# Side-chain replacements in a minibinder against an Rrf2 family regulator

Our target was a bacterial Rrf2 family transcriptional regulator: MQLSQRTLYAMRAVFELAKHKGQGPVKIAEVAKAQAIPRRFLEVILSELKQGGFVESRRGSEGGYVLGRSPEELTVAEVIEFLQGPVGPVACLSDESAVAECPLRAYCVFRGMWEQVRDALSNVYKNTTFSDLVKREEEPA

We started from this 78-residue minibinder: GLPKYLLFFLENDDYLDHMDLDVQDPYDLMEWMDLHKKVEKGELPPSERERYMKLTMKMMKKMMEMMEKLEKEKKENQ

The two are predicted to dock like this:
Amino acid sequence: MQLSQRTLYAMRAVFELAKHKGQGPVKIAEVAKAQAIPRRFLEVILSELKQGGFVESRRGSEGGYVLGRSPEELTVAEVIEFLQGPVGPVACLSDESAVAECPLRAYCVFRGMWEQVRDALSNVYKNTTFSDLVKREEEPA
Amino acid sequence: GLPKYLLFFLENDDYLDHMDLDVQDPYDLMEWMDLHKKVEKGELPPSERERYMKLTMKMMKKMMEMMEKLEKEKKENQ
Repeated sequence: MQLSQRTLYAMRAVFELAKHKGQGPVKIAEVAKAQAIPRRFLEVILSELKQGGFVESRRGSEGGYVLGRSPEELTVAEVIEFLQGPVGPVACLSDESAVAECPLRAYCVFRGMWEQVRDALSNVYKNTTFSDLVKREEEPA
Repeated sequence: GLPKYLLFFLENDDYLDHMDLDVQDPYDLMEWMDLHKKVEKGELPPSERERYMKLTMKMMKKMMEMMEKLEKEKKENQ
């Protein structure tokens, strides 16, 4: 519900690299085309993912990017949390500045309900690996 | 509206390639896209209005500079 554009593009990029596990590096242009990501955005996203250890770059004419993590172990939650931190149905669960702007803050009667929604979302993300997503594409119907 | 035209340009590599973007600009543009989605839903909080306007103005300036560059290239090819 509060996933940034940067995070959504990053998830697509990681997914594309997961598809090519064991097939060598994938060029930026190929990832951009396959996943409909503008190349200028993908460049900075891949650099950020590399800093987090999610991808590795390879130099040279046969170069490109590979996953730095096993797609069987890499969860959707890990990628989301790296790029934008904890996410929830409302900002006041994960963003201290949104807490400060909320007129109810410590007296909010809805917080317990929102925490349950956050936990349900977290379960989905934590239990979905990129290997799971690759397998789902292979069985589209 | 004018912001819809900005989105069109941002989603097109041909136009992005003609923009003079520094290292931070791609991040600013993606942040603008997030804020613009909130604006389209009527959900932009007051605390984010100044940032949205600043980024919109920055993007408009980059787009205008791109358009001037493309016009100059057209004249040089005549």

The site brought together two stretches of the target. One ran from P38 to E48, with two arginines, R39 and R40, beside a hydrophobic patch of F41, V44 and I45. The other supplied S4, Q5, R6 and Y9. Binder helix 2 met the target around P38, while helix 3 lay across the patch and reached toward Q5.

All structures and outcomes here were computed rather than measured, reflecting how a model judged each predicted interface. Each mutant was made from, and compared with, the best design so far, which I'll call the baseline.

1. With D13G/V23F/D34T in place, predicted binding fell sharply. Binder D13 and D34 had hydrogen-bonded to the target backbone at R39 and Q5, respectively, and V23 had grazed target V44. The mutant could not be placed reliably. Removing both carboxylates may have cost two anchors, though the bulky phenylalanine could also have contributed.

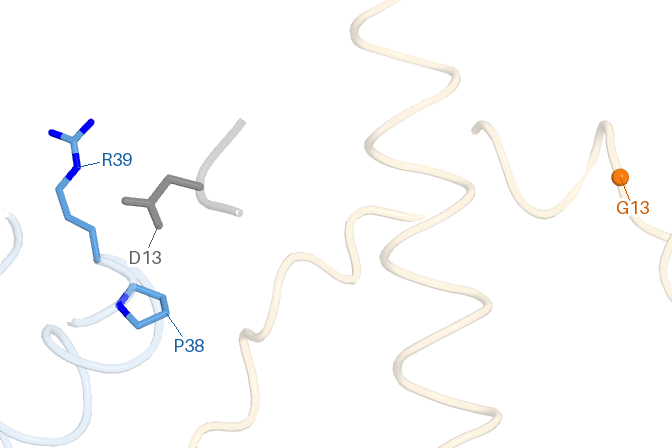
D13G is overlaid on the earlier pose, with the old side chain gray, the new residue orange, and target P38 and R39 blue. In every panel, a dashed line is a polar contact in that particular model; a bond that most other predictions lack is treated as absent in the text.

2. Taken as a whole, Y27K/K37V/M67I was predicted to bind far less tightly than the baseline. Binder Y27 had rested against target R6 and V44, K37 had hydrogen-bonded to target Q5, and M67 had no regular partner. No dependable pose emerged. One plausible problem was trading an aromatic ring for a positive charge beside an arginine.

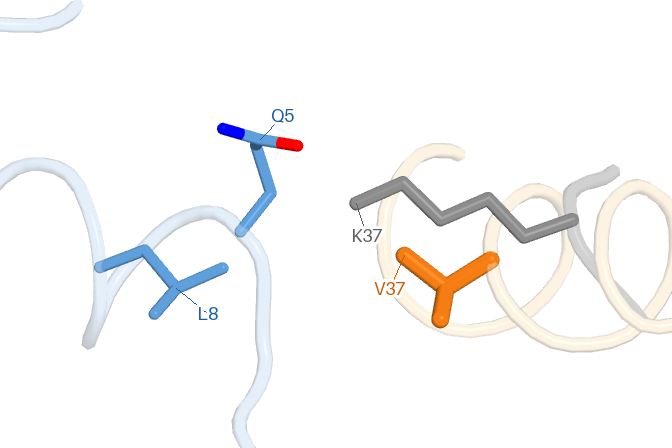
K37V is overlaid on the earlier pose, with target Q5 and L8.

3. Honestly, E11D/L16A looked like a step backward in the prediction. Binder position 11 only brushed target P38 either way. L16 had covered target P38 and F41, whereas alanine met R40, and binder D13 lost its hold on P38 and R39. New contacts from binder L10 to target F41 and binder Y27 to target E48 apparently did not compensate.

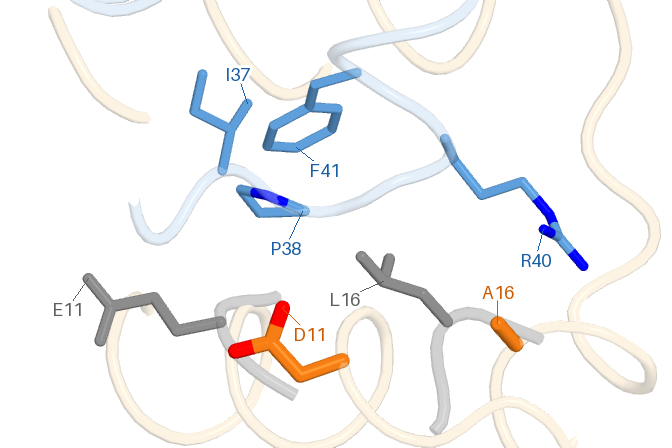
L16A and E11D are shown with target I37, P38, R40 and F41.

4. The call for D17F/L21P was that predicted binding went far down. Binder D17 had skimmed target R40 and the loop residue L21 had leaned on it, but the mutant's placement was uncertain. Proline may have distorted the loop, and phenylalanine removed a negative charge near the arginine.

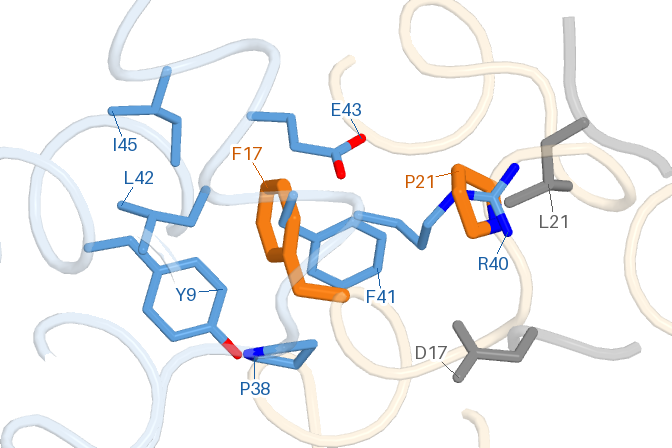
D17F and L21P are overlaid on the earlier pose, with target residues including P38, R40 and F41.

5. D25E/P26L/E71K came out likely tighter in the model and became the baseline. In binder helix 3, P26 had touched target F41 and V44; leucine kept both and reached R40. Binder V23 settled against V44 and Y27 gained a hydrogen bond to target E48, while L21 stopped resting on R40. Leucine plausibly covered the hydrophobic patch better. Positions 25 and 71 made no lasting target contact, but their share could not be separated.

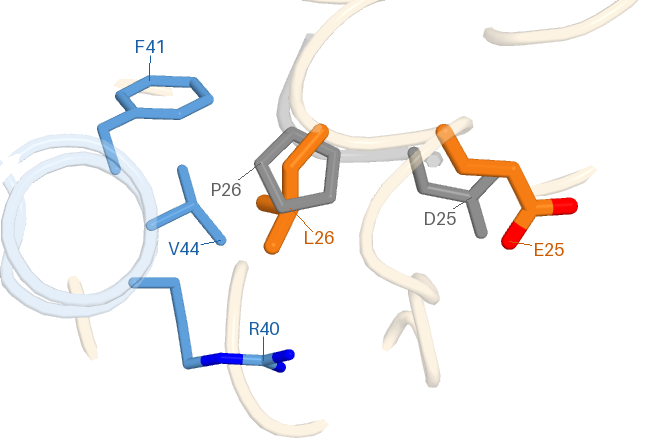
P26L and D25E are shown with target R40, F41 and V44.

6. E11Q/T56S was predicted to stabilize the complex, and both replacements were carried forward. Neither position, in binder helices 1 and 4, consistently touched the target before or after, so the contacts did not explain the gain.

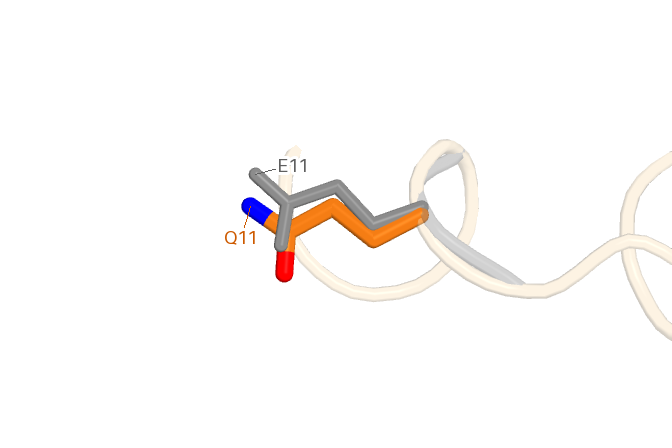
E11Q is shown with no target residue near enough to draw.

7. With L16Y/M30W in place, modelled binding dropped steeply. Binder L16 had lain against target R40 and F41, and M30 had nestled among target R6, Y9, F41 and I45. The mutant had no trustworthy pose. Large, rigid rings may not have fitted where leucine and flexible methionine had, though either replacement could have been responsible.

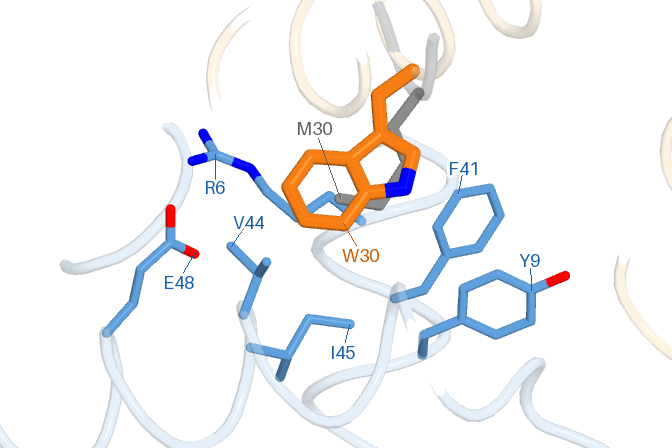
M30W is shown with target R6, Y9, F41, V44, I45 and E48.

8. Taken as a pair, L21F/M30R was expected to bind much less tightly than the baseline. Binder L21 had hydrogen-bonded to target R40 through its backbone, which phenylalanine could in principle also do. Arginine at 30, however, brought charge into a largely hydrophobic spot beside target R6. That seemed the likelier problem, but there was no reliable pose to check.

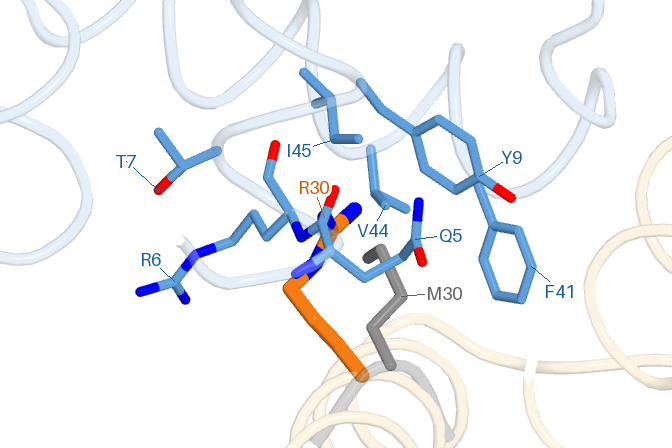
M30R is overlaid on the earlier pose, with target residues including R6, Y9, F41 and I45.

9. Frankly, D13L/D17N/L26V looked like a large step backward in the model. Binder L13 met target A36 and P38 but could not make aspartate's hydrogen bond to the R39 backbone, which N17 took over. V26 kept leucine's partners. Binder L16 slid from target R40 and F41 to P38, Y27 left target R6, and binder K41 gained a hydrogen bond to target Q2. The rearranged packing was apparently a poorer fit.

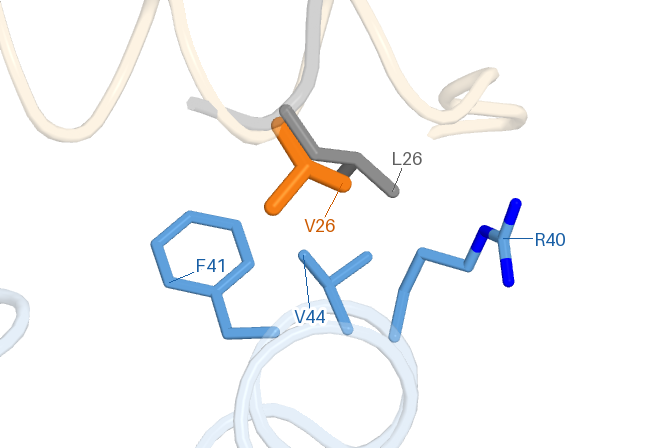
L26V is shown with target R40, F41 and V44.

10. For D17N/M33V, the call was that predicted binding went down. Binder position 17 still only grazed target R40. M33 had spanned target Q5 and F41, but valine reached just Q5, and binder L26 lost target V44. The shorter, branched side chain probably thinned the hydrophobic cover, although the lost charge at 17 may also have mattered.

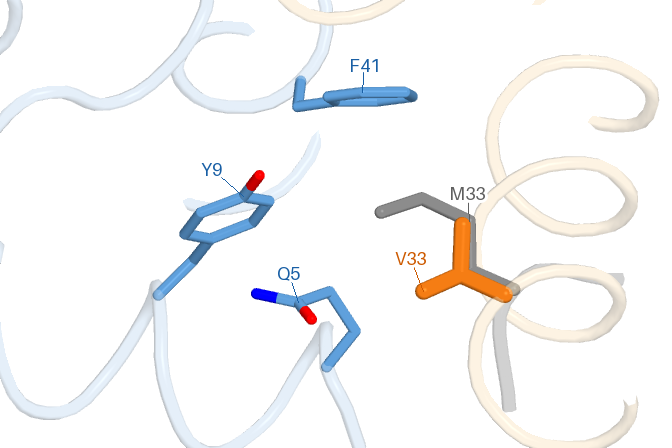
M33V is shown with target Q5, Y9 and F41.

11. Q24E/L26I/S47D was computed to be about on par with the baseline and was not kept. Isoleucine retained target R40, F41 and V44, and binder positions 24 and 47 had no stable partners before or after. Binder Y27 lost its hydrogen bond to the V44 backbone and M30 lost target Y9, at no evident net cost. A hydrophobic side chain of leucine's size seemed acceptable at 26.

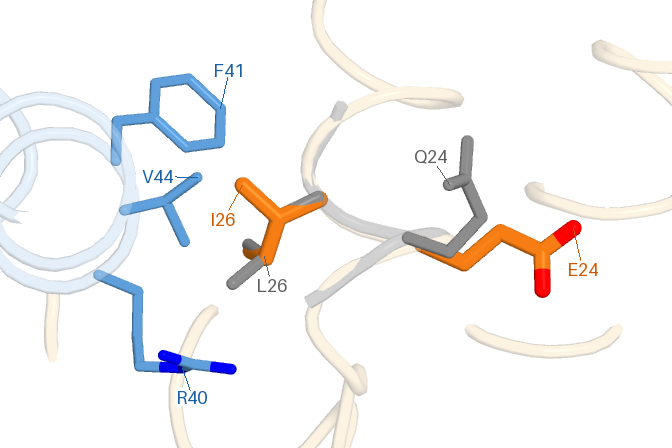
L26I and Q24E are shown with target R40, F41 and V44.

12. The predicted outcome of D17W/L21D/D34E was a greatly destabilized complex. Binder positions 17 and 21 had both bordered target R40, while D34 had touched target S4 and hydrogen-bonded to the Q5 backbone. Glutamate kept the charge but may have been too long for that bond. With three replacements and no credible pose, the cause stayed open.

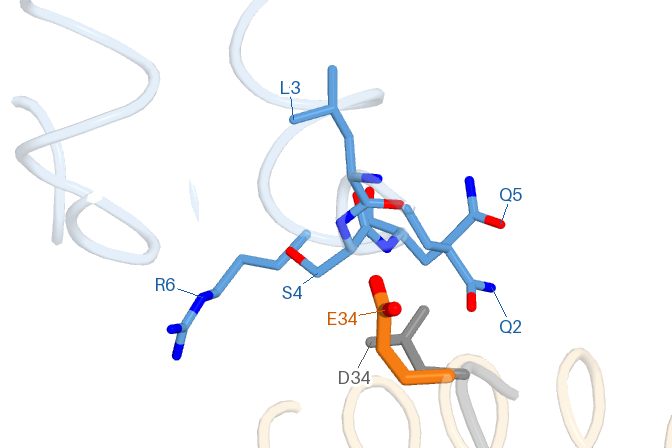
D34E is overlaid on the earlier pose, with target Q2, L3, S4, Q5 and R6.

13. With Y5Q/V39A in place, predicted binding rose, and this mutant became the baseline. Neither binder position, in helices 1 and 3, held a target contact before or after, leaving the gain unexplained. Binder K37 actually lost its hydrogen bond to target Q5, suggesting that this bond was dispensable.

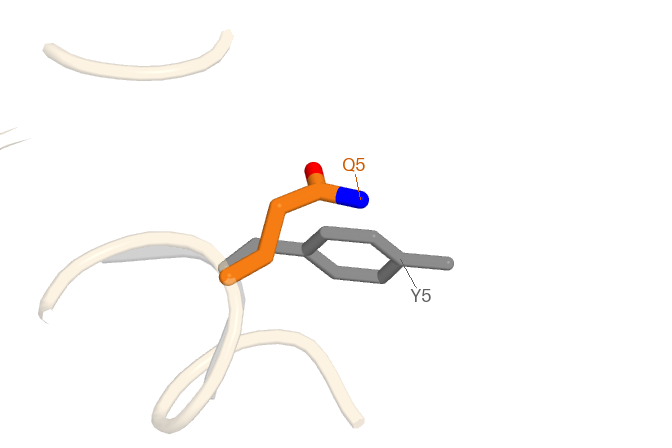
Y5Q is shown with no target residue close enough to include.

14. Taken together, V23L/L29D/D34S was predicted to bind far more weakly than the baseline. Binder V23 had rested on target V44, L29 on target F41, and D34 had bonded to the target's Q5 backbone. The mutant found no convincing pose. A carboxylate would be a poor partner for the phenylalanine ring, and serine might have fallen short of the backbone, but neither was tested alone.

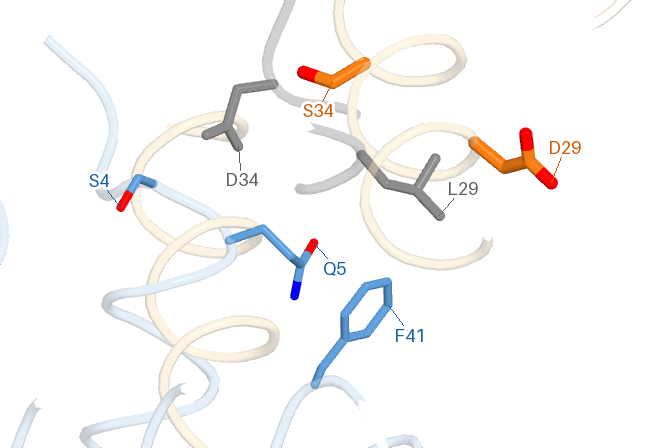
L29D and D34S are overlaid on the earlier pose, with target S4, Q5 and F41.

15. The call for F9Y/P45L was that modelled binding stayed flat, so the baseline stood. Binder position 9 still had no regular partner, while loop position 45 newly reached target A98. Binder K37 regained its bond to target Q5, but binder E48 came near the like-charged target D95. These effects may have cancelled.

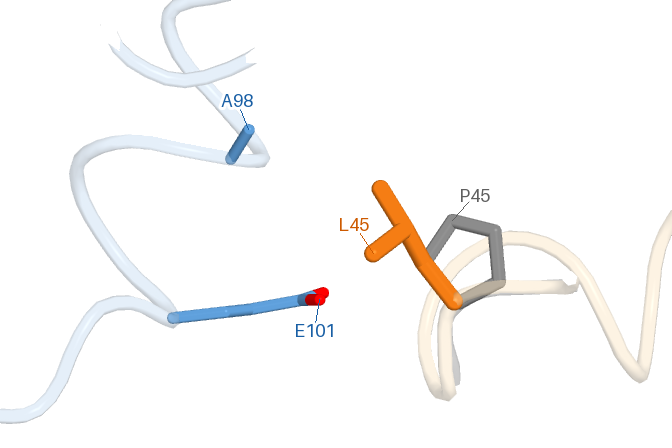
P45L is shown with target A98 and E101.

16. L16Y/L26H/D34E came out likely much looser in the model, with no well-defined pose. Both binder leucines had covered target R40 and F41, and L26 had also reached V44. More polar rings may have suited that surface badly, while glutamate may have disturbed the bond to the target's Q5 backbone. L16Y and D34E had now each appeared in two large setbacks, always with other replacements.

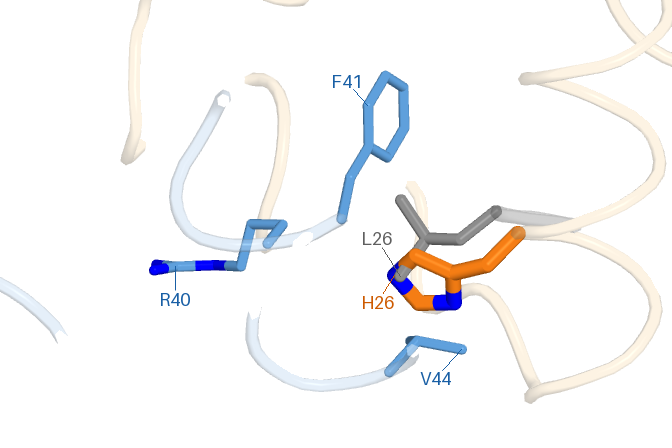
L26H is shown with target R40, F41 and V44.

17. Honestly, L10F/V23S looked like a step backward for predicted binding. Binder L10 had brushed target P38, and phenylalanine made only glancing contact with P38 and F41. Serine at 23 scarcely reached target V44, where valine had sat firmly. That lost packing was the likelier cause, and a restored bond from binder K37 to target Q5 did not rescue the mutant.

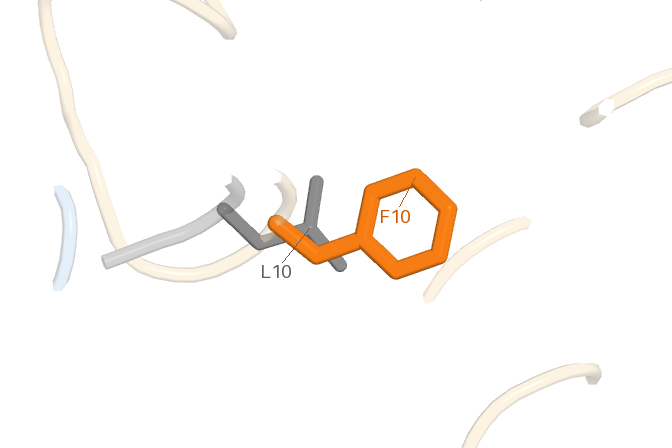
L10F is shown with no target residue within drawing range.

18. D13E/S47F was predicted to destabilize the complex severely. Binder E13 kept aspartate's contact and hydrogen bond with target R39 and added P38, while binder position 47, previously unengaged, met target E101. The contacts did not account for the loss.

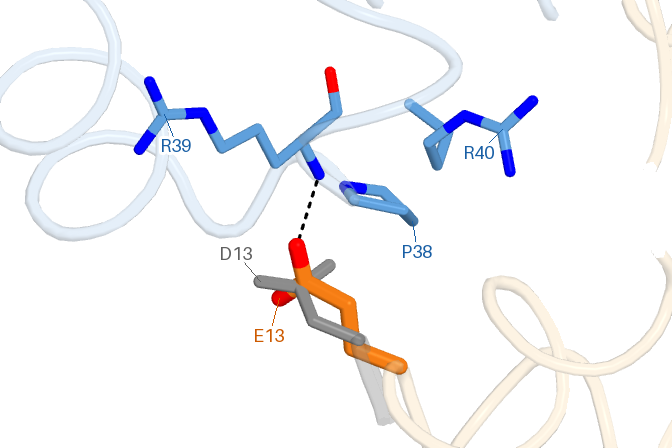
D13E is shown with target P38, R39 and R40.

The best design was therefore mutant 13, which carried Y5Q/E11Q/D25E/P26L/V39A/T56S/E71K and was predicted to bind far better than the start.

Its sequence was: GLPKQLLFFLQNDDYLDHMDLDVQELYDLMEWMDLHKKAEKGELPPSERERYMKLSMKMMKKMMEMMEKLKKEKKENQ

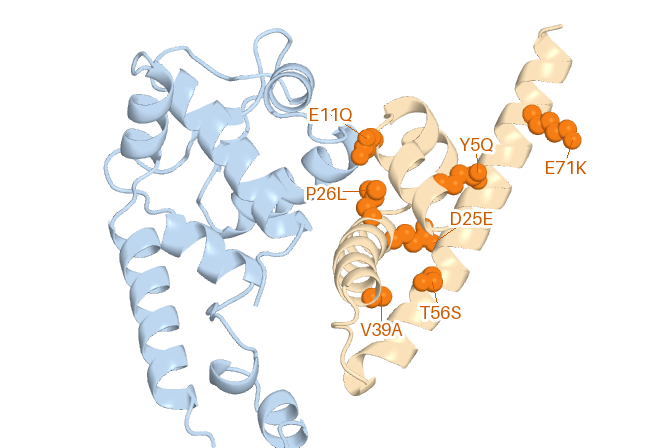
The final complex is shown with the target pale blue, the binder pale orange, and side chains that differ from the start as orange spheres.

So what did this target want? The predictions favored nonaromatic, hydrophobic side chains around target F41 and V44, supplied by binder L16, V23, L26, L29, M30 and M33. Leucine at 26 came with an improvement, and isoleucine appeared tolerated. The methionines offered flexible reach, with M30 extending among target R6, Y9, F41 and I45.

Around that core, the favored designs kept aspartates at binder positions 13 and 34, hydrogen-bonded to the target backbone at R39 and Q5. Binder Y27 combined ring packing with hydrogen bonds to target E48 and the V44 backbone, and the binder's loop backbone at L21 held target R40.

The predictions disfavored mutants that shortened binder positions 16, 23 or 33, put aromatic rings at 16, 26 or 30, placed charge at 27, 29 or 30, or replaced L21 or either anchoring aspartate, even with glutamate in the aspartates' case. Because replacements always came in groups, these preferences remained inferences. Extra contacts did not guarantee better predicted binding, and two improvements came from positions with no lasting target contact at all.